# Fitting a nanobody to an RNA ligase partner protein

The surface we were looking at was largely helical, with a small hydrophobic patch among charged side chains and several acidic loop residues. It belonged to an RNA ligase partner protein from candidate phyla bacteria, and the binder covering it was a nanobody of 122 residues.

The target sequence: MENIILDTGVFVGQFFGKSPIESFNNFLSLIAKNKGHRFYMPPSVLEELKKFIDESDIGIKSLNVLRIKAPKKHELSVPAYFLYTFVTDMRKRIDKGLRIAENATRSDGKMDEIIKSLRATYREVMREGIIDSKEDVDLLLLAKELNGILVTADKGLTFWAQELGIPTLEPEEVKIRLTQVSGDR

The starting nanobody: QVQLVESGGGLVQPGGSLRLSCAASGFGFIIIAMGWYRQAPGKQRELVARFVNGGYTKYADSVKGRFTISGDNAKNTVYLQMNSLKPEDTAVYYCNALAFRPGHFTSSDEYWGQGTQVTVSS

Here is the predicted structure of the unmutated complex.
Amino acid sequence: MENIILDTGVFVGQFFGKSPIESFNNFLSLIAKNKGHRFYMPPSVLEELKKFIDESDIGIKSLNVLRIKAPKKHELSVPAYFLYTFVTDMRKRIDKGLRIAENATRSDGKMDEIIKSLRATYREVMREGIIDSKEDVDLLLLAKELNGILVTADKGLTFWAQELGIPTLEPEEVKIRLTQVSGDR
Amino acid sequence: QVQLVESGGGLVQPGGSLRLSCAASGFGFIIIAMGWYRQAPGKQRELVARFVNGGYTKYADSVKGRFTISGDNAKNTVYLQMNSLKPEDTAVYYCNALAFRPGHFTSSDEYWGQGTQVTVSS
Repeated sequence: MENIILDTGVFVGQFFGKSPIESFNNFLSLIAKNKGHRFYMPPSVLEELKKFIDESDIGIKSLNVLRIKAPKKHELSVPAYFLYTFVTDMRKRIDKGLRIAENATRSDGKMDEIIKSLRATYREVMREGIIDSKEDVDLLLLAKELNGILVTADKGLTFWAQELGIPTLEPEEVKIRLTQVSGDR
Repeated sequence: QVQLVESGGGLVQPGGSLRLSCAASGFGFIIIAMGWYRQAPGKQRELVARFVNGGYTKYADSVKGRFTISGDNAKNTVYLQMNSLKPEDTAVYYCNALAFRPGHFTSSDEYWGQGTQVTVSS
């Protein structure tokens, strides 16, 4: 029995349909027949989906097929290397943010425009990265807890999954895997 | 960055109509939902209407039956038709979008326009 952990991108990236609701419905139809896999989603990812899939379309039938589970954050351990890498990444962002601020002091123009540009660039830098949200962390931790496979198209999330020993699949690989029946038949 | 360009605000008499439009752009972003919020002087910003790609809409109770939101998914544009306008509808109307950044589909962000003034008075 193989545990599959799903990120939001499975449904918004047009891998299963031309809209989030079409992708969601097509995906549920695809997995309804599968017996070798369990499909999980953290509650935080479900709440993100609810921003663009109406709650009535995420009914009880959907939740009988798709398991909503939070990671057991108090019971999990991570390699010390994860902390090492996380701190290194944070230092790189701090240094890059300082360079952005320094460049702003050298800019010509109206102060309000400079500040607006600085804030926009700084925000982008702090969010450019491997993990930058509670959803990212919930996905990694849930996959670690369940010894599961994380499905994601996010390169940052894939990098951190590798650092935690979590196997990953691209969303398109899930479709192929499920529609071809496991090669282990 | 997602950029939102609003148009269609103005001064109108009570009972009149206005049509707001908002076009969104952003290379590589996936814009999932667009909508309108409004903020009257001294009040908090409030949702007016939301249009989600794939077909549902939501309205504040105070505007149901008078306002209609519609969208053109091919152009990433939403429209707000405001009919039977009342003085209490006077506010700055802000376009809002929910979008995913290029390559980052785990969580969406909100983006805002600069706002367009709607004034309903005699």

I numbered each chain sequentially, without an antibody numbering scheme. At the start, binder residues I32, V52, Y56 and F100 gathered around target F52, while the rest of CDR3 reached target G9, E48, R127 and D154, among others. All structures, and every gain, loss or tie, were computed rather than measured. Each design was made from, and compared with, the best so far, which I call the parent sequence.

## 1. V52M/N53M

We began with two methionines in CDR2, where V52 had rested against target F52 and N53 had grazed target P20. Predicted affinity after V52M/N53M stood far below that of the parent sequence. No reliable bound arrangement emerged. The longer side chains may have crowded this patch, but neither could be blamed alone.

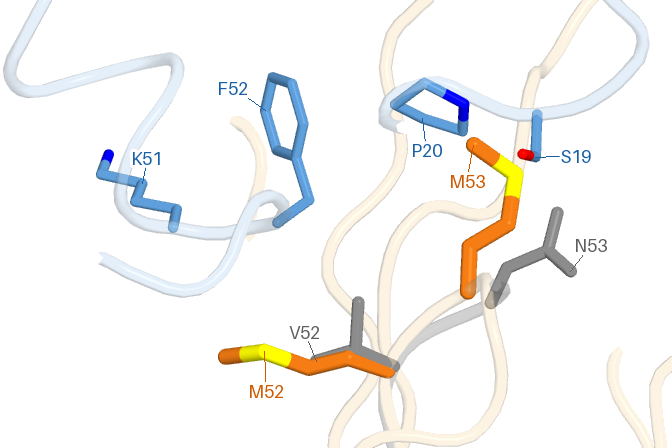
V52M/N53M overlaid on the parent pose, with old side chains in gray, new ones in orange, and target S19, P20, K51 and F52 in blue. These views use one predicted model apiece and draw its polar contacts as dashes; only those that persist from model to model count as bonds in the text.

## 2. G54H/S107D

Binder G54 in CDR2 had brushed target S19 and I21, and S107 in CDR3 had lightly met target E48, S133 and E135. The predicted verdict on G54H/S107D: probable impairment, and a large one. The nanobody could not be placed with confidence. Aspartate between two glutamates suggested repulsion, although losing a flexible glycine could also have mattered.

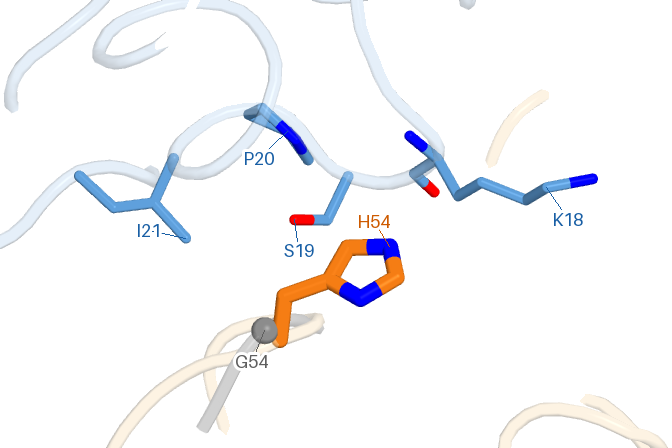
G54H overlaid on the parent pose, beside target K18, S19, P20 and I21.

## 3. F29Y/S107T

Binder F29 in CDR1 had no lasting contact, while S107 still hovered near target E48, S133 and E135. In this binder, F29Y/S107T boosted predicted binding, and the design became the parent sequence. T107 hydrogen-bonded to target S133 and E135, whereas Y29 only skimmed target E124. Threonine's branch may have held its hydroxyl toward those partners, though this design alone could not divide the credit.

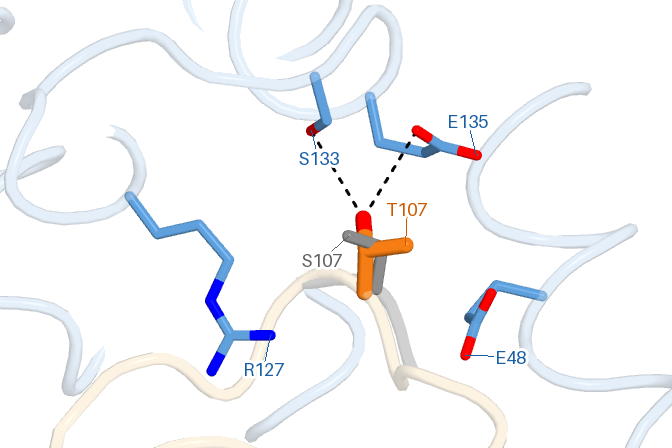
S107T among target E48, R127, S133 and E135.

## 4. R101Y/T106H

In CDR3, R101 had lain against target R127 despite their like charges, hydrogen-bonding to its backbone. Binder T106 had bonded to target T8 and D154 and touched E135. The computed outcome of R101Y/T106H for engagement of the target was a large loss. Y101 found no steady partner, and H106 kept target D154 but gave up T8 and E135. The histidine ring was perhaps too large for the threonine's site.

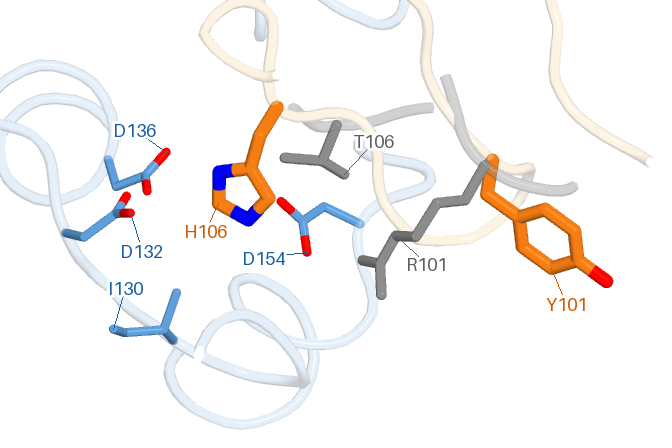
R101Y/T106H with the parent overlaid on the new pose, near target I130, D132, D136 and D154.

## 5. G103S/T107D/Y111G

Staying in CDR3, G103 had just reached target A153, D154 and K155, T107 had bonded to target S133 and E135, and Y111 had no stable contact. The predicted effect of G103S/T107D/Y111G on binding was strongly negative. There was no trustworthy complex to inspect. Aspartate at binder position 107 had again accompanied a collapse, consistent with repulsion, but again it had company.

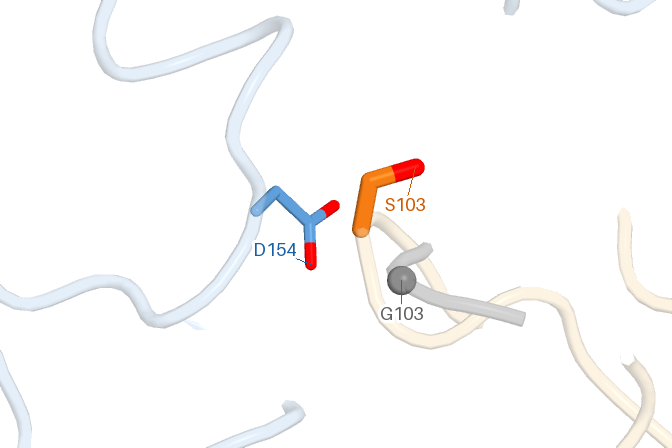
G103S overlaid on the parent pose, next to target D154.

## 6. H104Y/F105K/T106I

Here three CDR3 neighbours changed together. H104 had grazed target D154. F105 had covered target G9, V12 and A153, its backbone bonding to G9 and D154, and T106 had held target T8, E135 and D154. Modelled affinity after these mutations fell far below that of the parent sequence. No convincing placement remained, plausibly because an aromatic ring and a bonding hydroxyl had vanished at once.

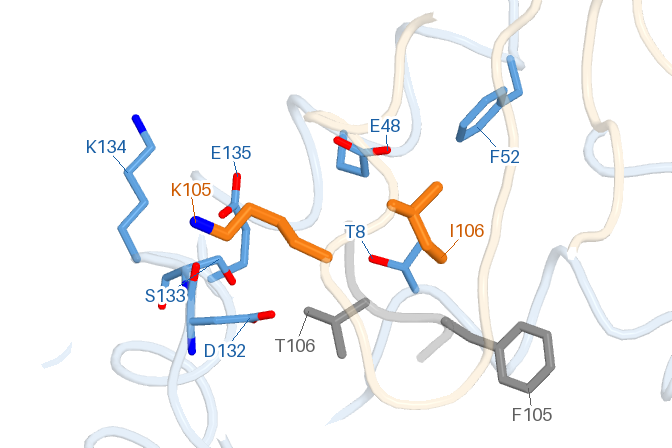
F105K and T106I overlaid on the parent pose, with target T8, E48, F52 and D132 through E135.

## 7. I32Y/N53S/R101E

This design changed all three CDRs. I32 had leaned on target P20 and F52, N53 had brushed target S19 and P20, and R101 had held target R127. For I32Y/N53S/R101E, the prediction was probable impairment. Y32 bonded to the backbone of target V12, S53 stayed peripheral, and E101 formed a salt bridge with target R123. However, binder F100 lost target T8 and binder T106 lost its bond to target D154, which may have outweighed the additions.

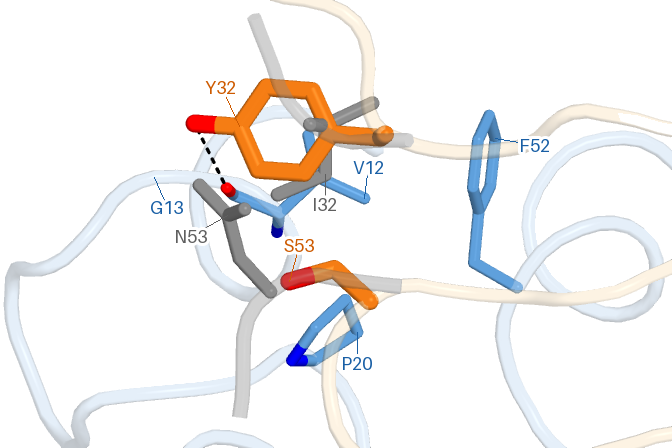
I32Y and N53S near target V12, G13, P20 and F52.

## 8. F100R

The ring of F100 in CDR3 had nestled among target T8, V12 and F52. In this binder, F100R sharply reduced predicted binding. Arginine retained only V12, and binder T106 and T107 lost their bonds to target D154 and S133. A new salt bridge from binder K58 to target D54 did not compensate. I inferred that a flexible, charged side chain suited this hydrophobic site poorly.

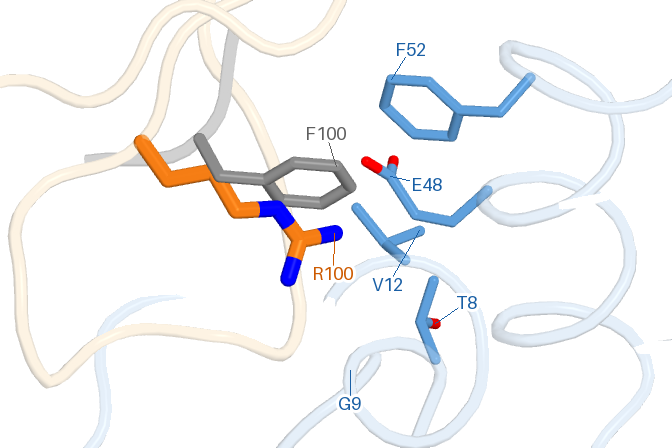
F100R among target T8, G9, V12, E48 and F52.

## 9. T106S

This mutation removed just a methyl group from binder T106, which had touched target E135 and bonded to T8 and D154. The modelled outcome of T106S for target engagement was a loss. Serine kept both bonds and added target D136, but the E135 contact disappeared, and binder F100 slipped off target T8. The methyl probably helped to fill the site and steady the loop.

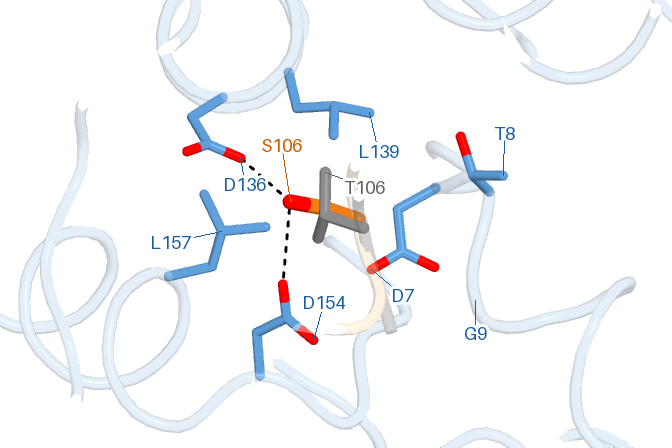
T106S with target D7, T8, G9, D136, L139, D154 and L157.

## 10. R50D

Binder R50 in CDR2 had made only glancing contact with target K51. The computed effect of R50D on binding was strongly negative. Although an acid near lysine looked attractive, no dependable complex appeared. So faint a contact did not explain the result; arginine may have supported the nanobody's own loops.

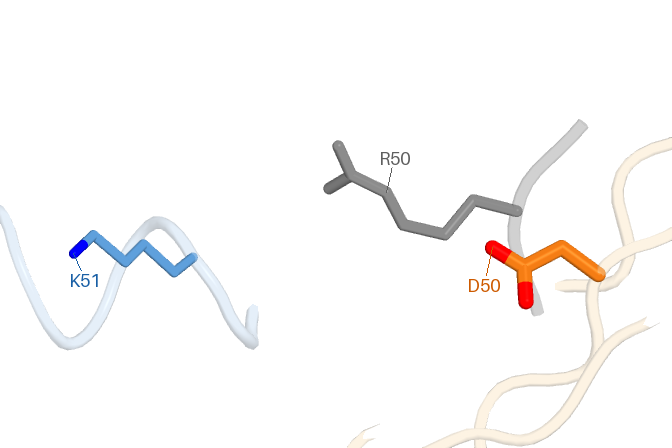
R50D beside target K51.

## 11. I30R

In CDR1, I30 had no persistent contact with the target. Predicted affinity after I30R stood above that of the parent sequence, so the mutation was carried forward. Arginine made no steady contact either. Elsewhere, binder F105 and T107 settled against target G13 and S133 respectively, while binder I32 left target P20. The cause remained unclear, perhaps a loop adjustment or distant attraction to the target's acids.

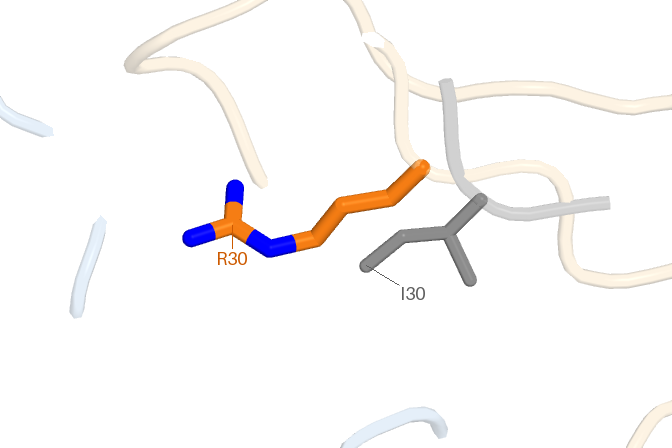
I30R, with no target residue near enough to be drawn.

## 12. Y29F

Binder Y29, which had skimmed target E124, went back to phenylalanine. The prediction for Y29F on the target: a probable wash. The parent sequence kept its tyrosine. F29 met E124 just as lightly, though binder F105 lost target G13. The hydroxyl seemed dispensable, which pointed to S107T as the likelier source of the gain in design 3.

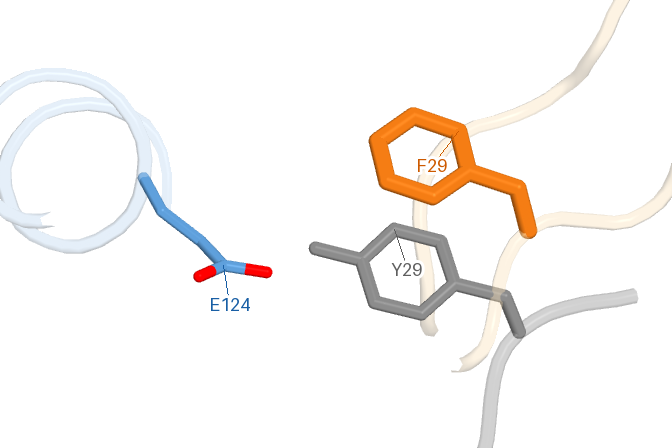
Y29F beside target E124.

## 13. V52I/R101P/F105W

By now, binder V52 rested on target P20, R101 held target R127 and formed a salt bridge with D132, and F105 covered target G9, V12 and G13. In this binder, V52I/R101P/F105W boosted predicted binding, and all three mutations entered the parent sequence.

I52 reached both P20 and F52 of the target, and P101 lay against target R127 without a competing positive charge. W105 kept the backbone bonds and spread onto target A153 and D154, while binder H104 gained a bond to target D132. Fuller packing, less repulsion and a stiffer loop could each have contributed.

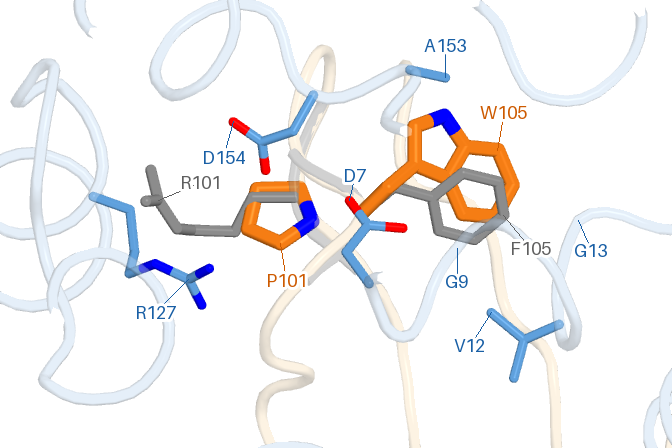
R101P and F105W with target D7, G9, V12, G13, R127, A153 and D154.

## 14. N53S/F100W

Binder N53 had loosely bordered target Q14 and K18 through P20, and F100 had pressed on target V12 and F52. The predicted outcome of N53S/F100W for engagement was a loss. S53 bonded to target Q14, while W100 lay on target T8, G9 and V12 but left F52. Binder T106 and T107 also lost hydrogen bonds. The resemblance to F100R made me suspect position 100, although the two mutations were not separated.

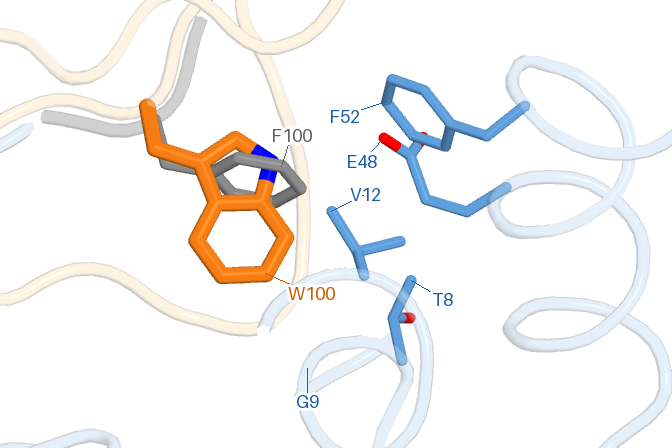
F100W among target T8, G9, V12, E48 and F52.

## 15. R50L/D109T/Y111W

Binder R50 now bonded to the backbone of target K51. In CDR3, D109 had formed a salt bridge with target R127, and both it and Y111 had touched target R123. The modelled effect of R50L/D109T/Y111W on binding was negative. L50 scarcely reached K51, T109 met R127 without the charge pairing, and W111 stayed on R123. The missing polar interactions were the likely cost.

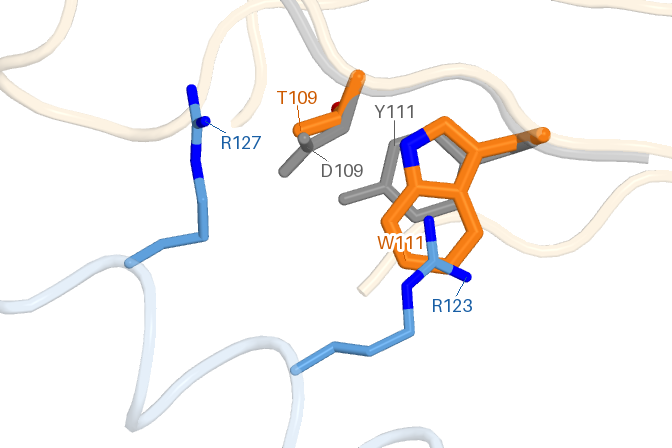
D109T and Y111W beside target R123 and R127.

## 16. W105Y

Binder W105 had spanned target G9, V12, G13, A153 and D154. Predicted affinity after W105Y stood about level with that of the parent sequence, which kept tryptophan. Tyrosine preserved the backbone bonds to target G9 and D154 but covered only A153 and D154. Binder G103 and T106 lost hydrogen bonds, while H104 gained one to target R127. Either ring apparently served, given the same backbone anchoring.

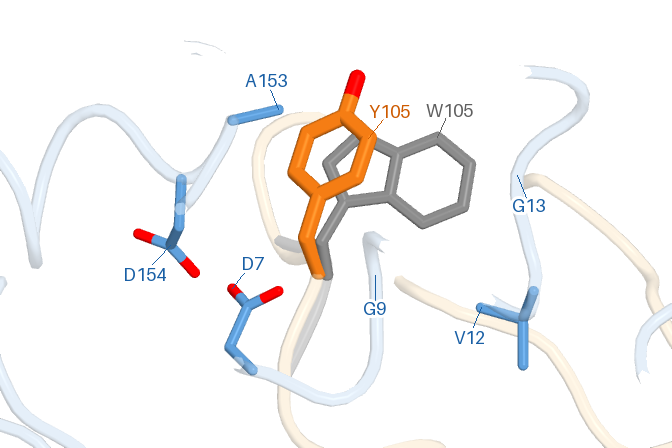
W105Y with target D7, G9, V12, G13, A153 and D154.

## What this target wanted

The best overall was design 13, carrying F29Y/I30R/V52I/R101P/F105W/S107T. It was predicted to bind far better than the starting nanobody, through a confidently modelled interface.

Its sequence: QVQLVESGGGLVQPGGSLRLSCAASGFGYRIIAMGWYRQAPGKQRELVARFINGGYTKYADSVKGRFTISGDNAKNTVYLQMNSLKPEDTAVYYCNALAFPPGHWTTSDEYWGQGTQVTVSS

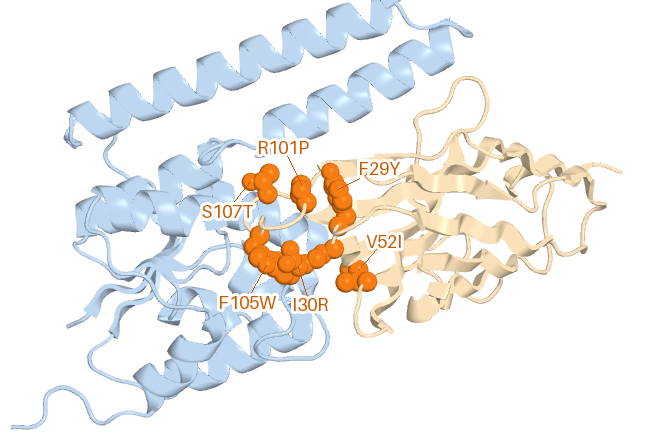
The whole final complex, with the target pale blue, the binder pale orange, and side chains that differ from the start as orange spheres.

The predictions favored an interface carried mainly by CDR3. They preferred phenylalanine at binder position 100, against target V12 and F52, and an aromatic residue at 105, its backbone bonded to target G9 and D154. Threonines suited 106 and 107, offering hydroxyls to target D7 and D154, and to S133 and E135, respectively.

Around that core, they favored aliphatic side chains at binder positions 32 and 52 against target F52, arginine at 50 by target K51, and aspartate at 109 opposite target R127, with proline accepted at 101. Most of that evidence came from combined mutations. Arginine at binder position 30 helped on its own, without steady contact.

The computed losses argued against arginine, and probably tryptophan, at binder position 100, against aspartate at 50 or 107, and against trimming or enlarging T106. Above all, an added hydrogen bond or salt bridge did not rescue predicted binding when F100 and the nearby threonines lost their contacts.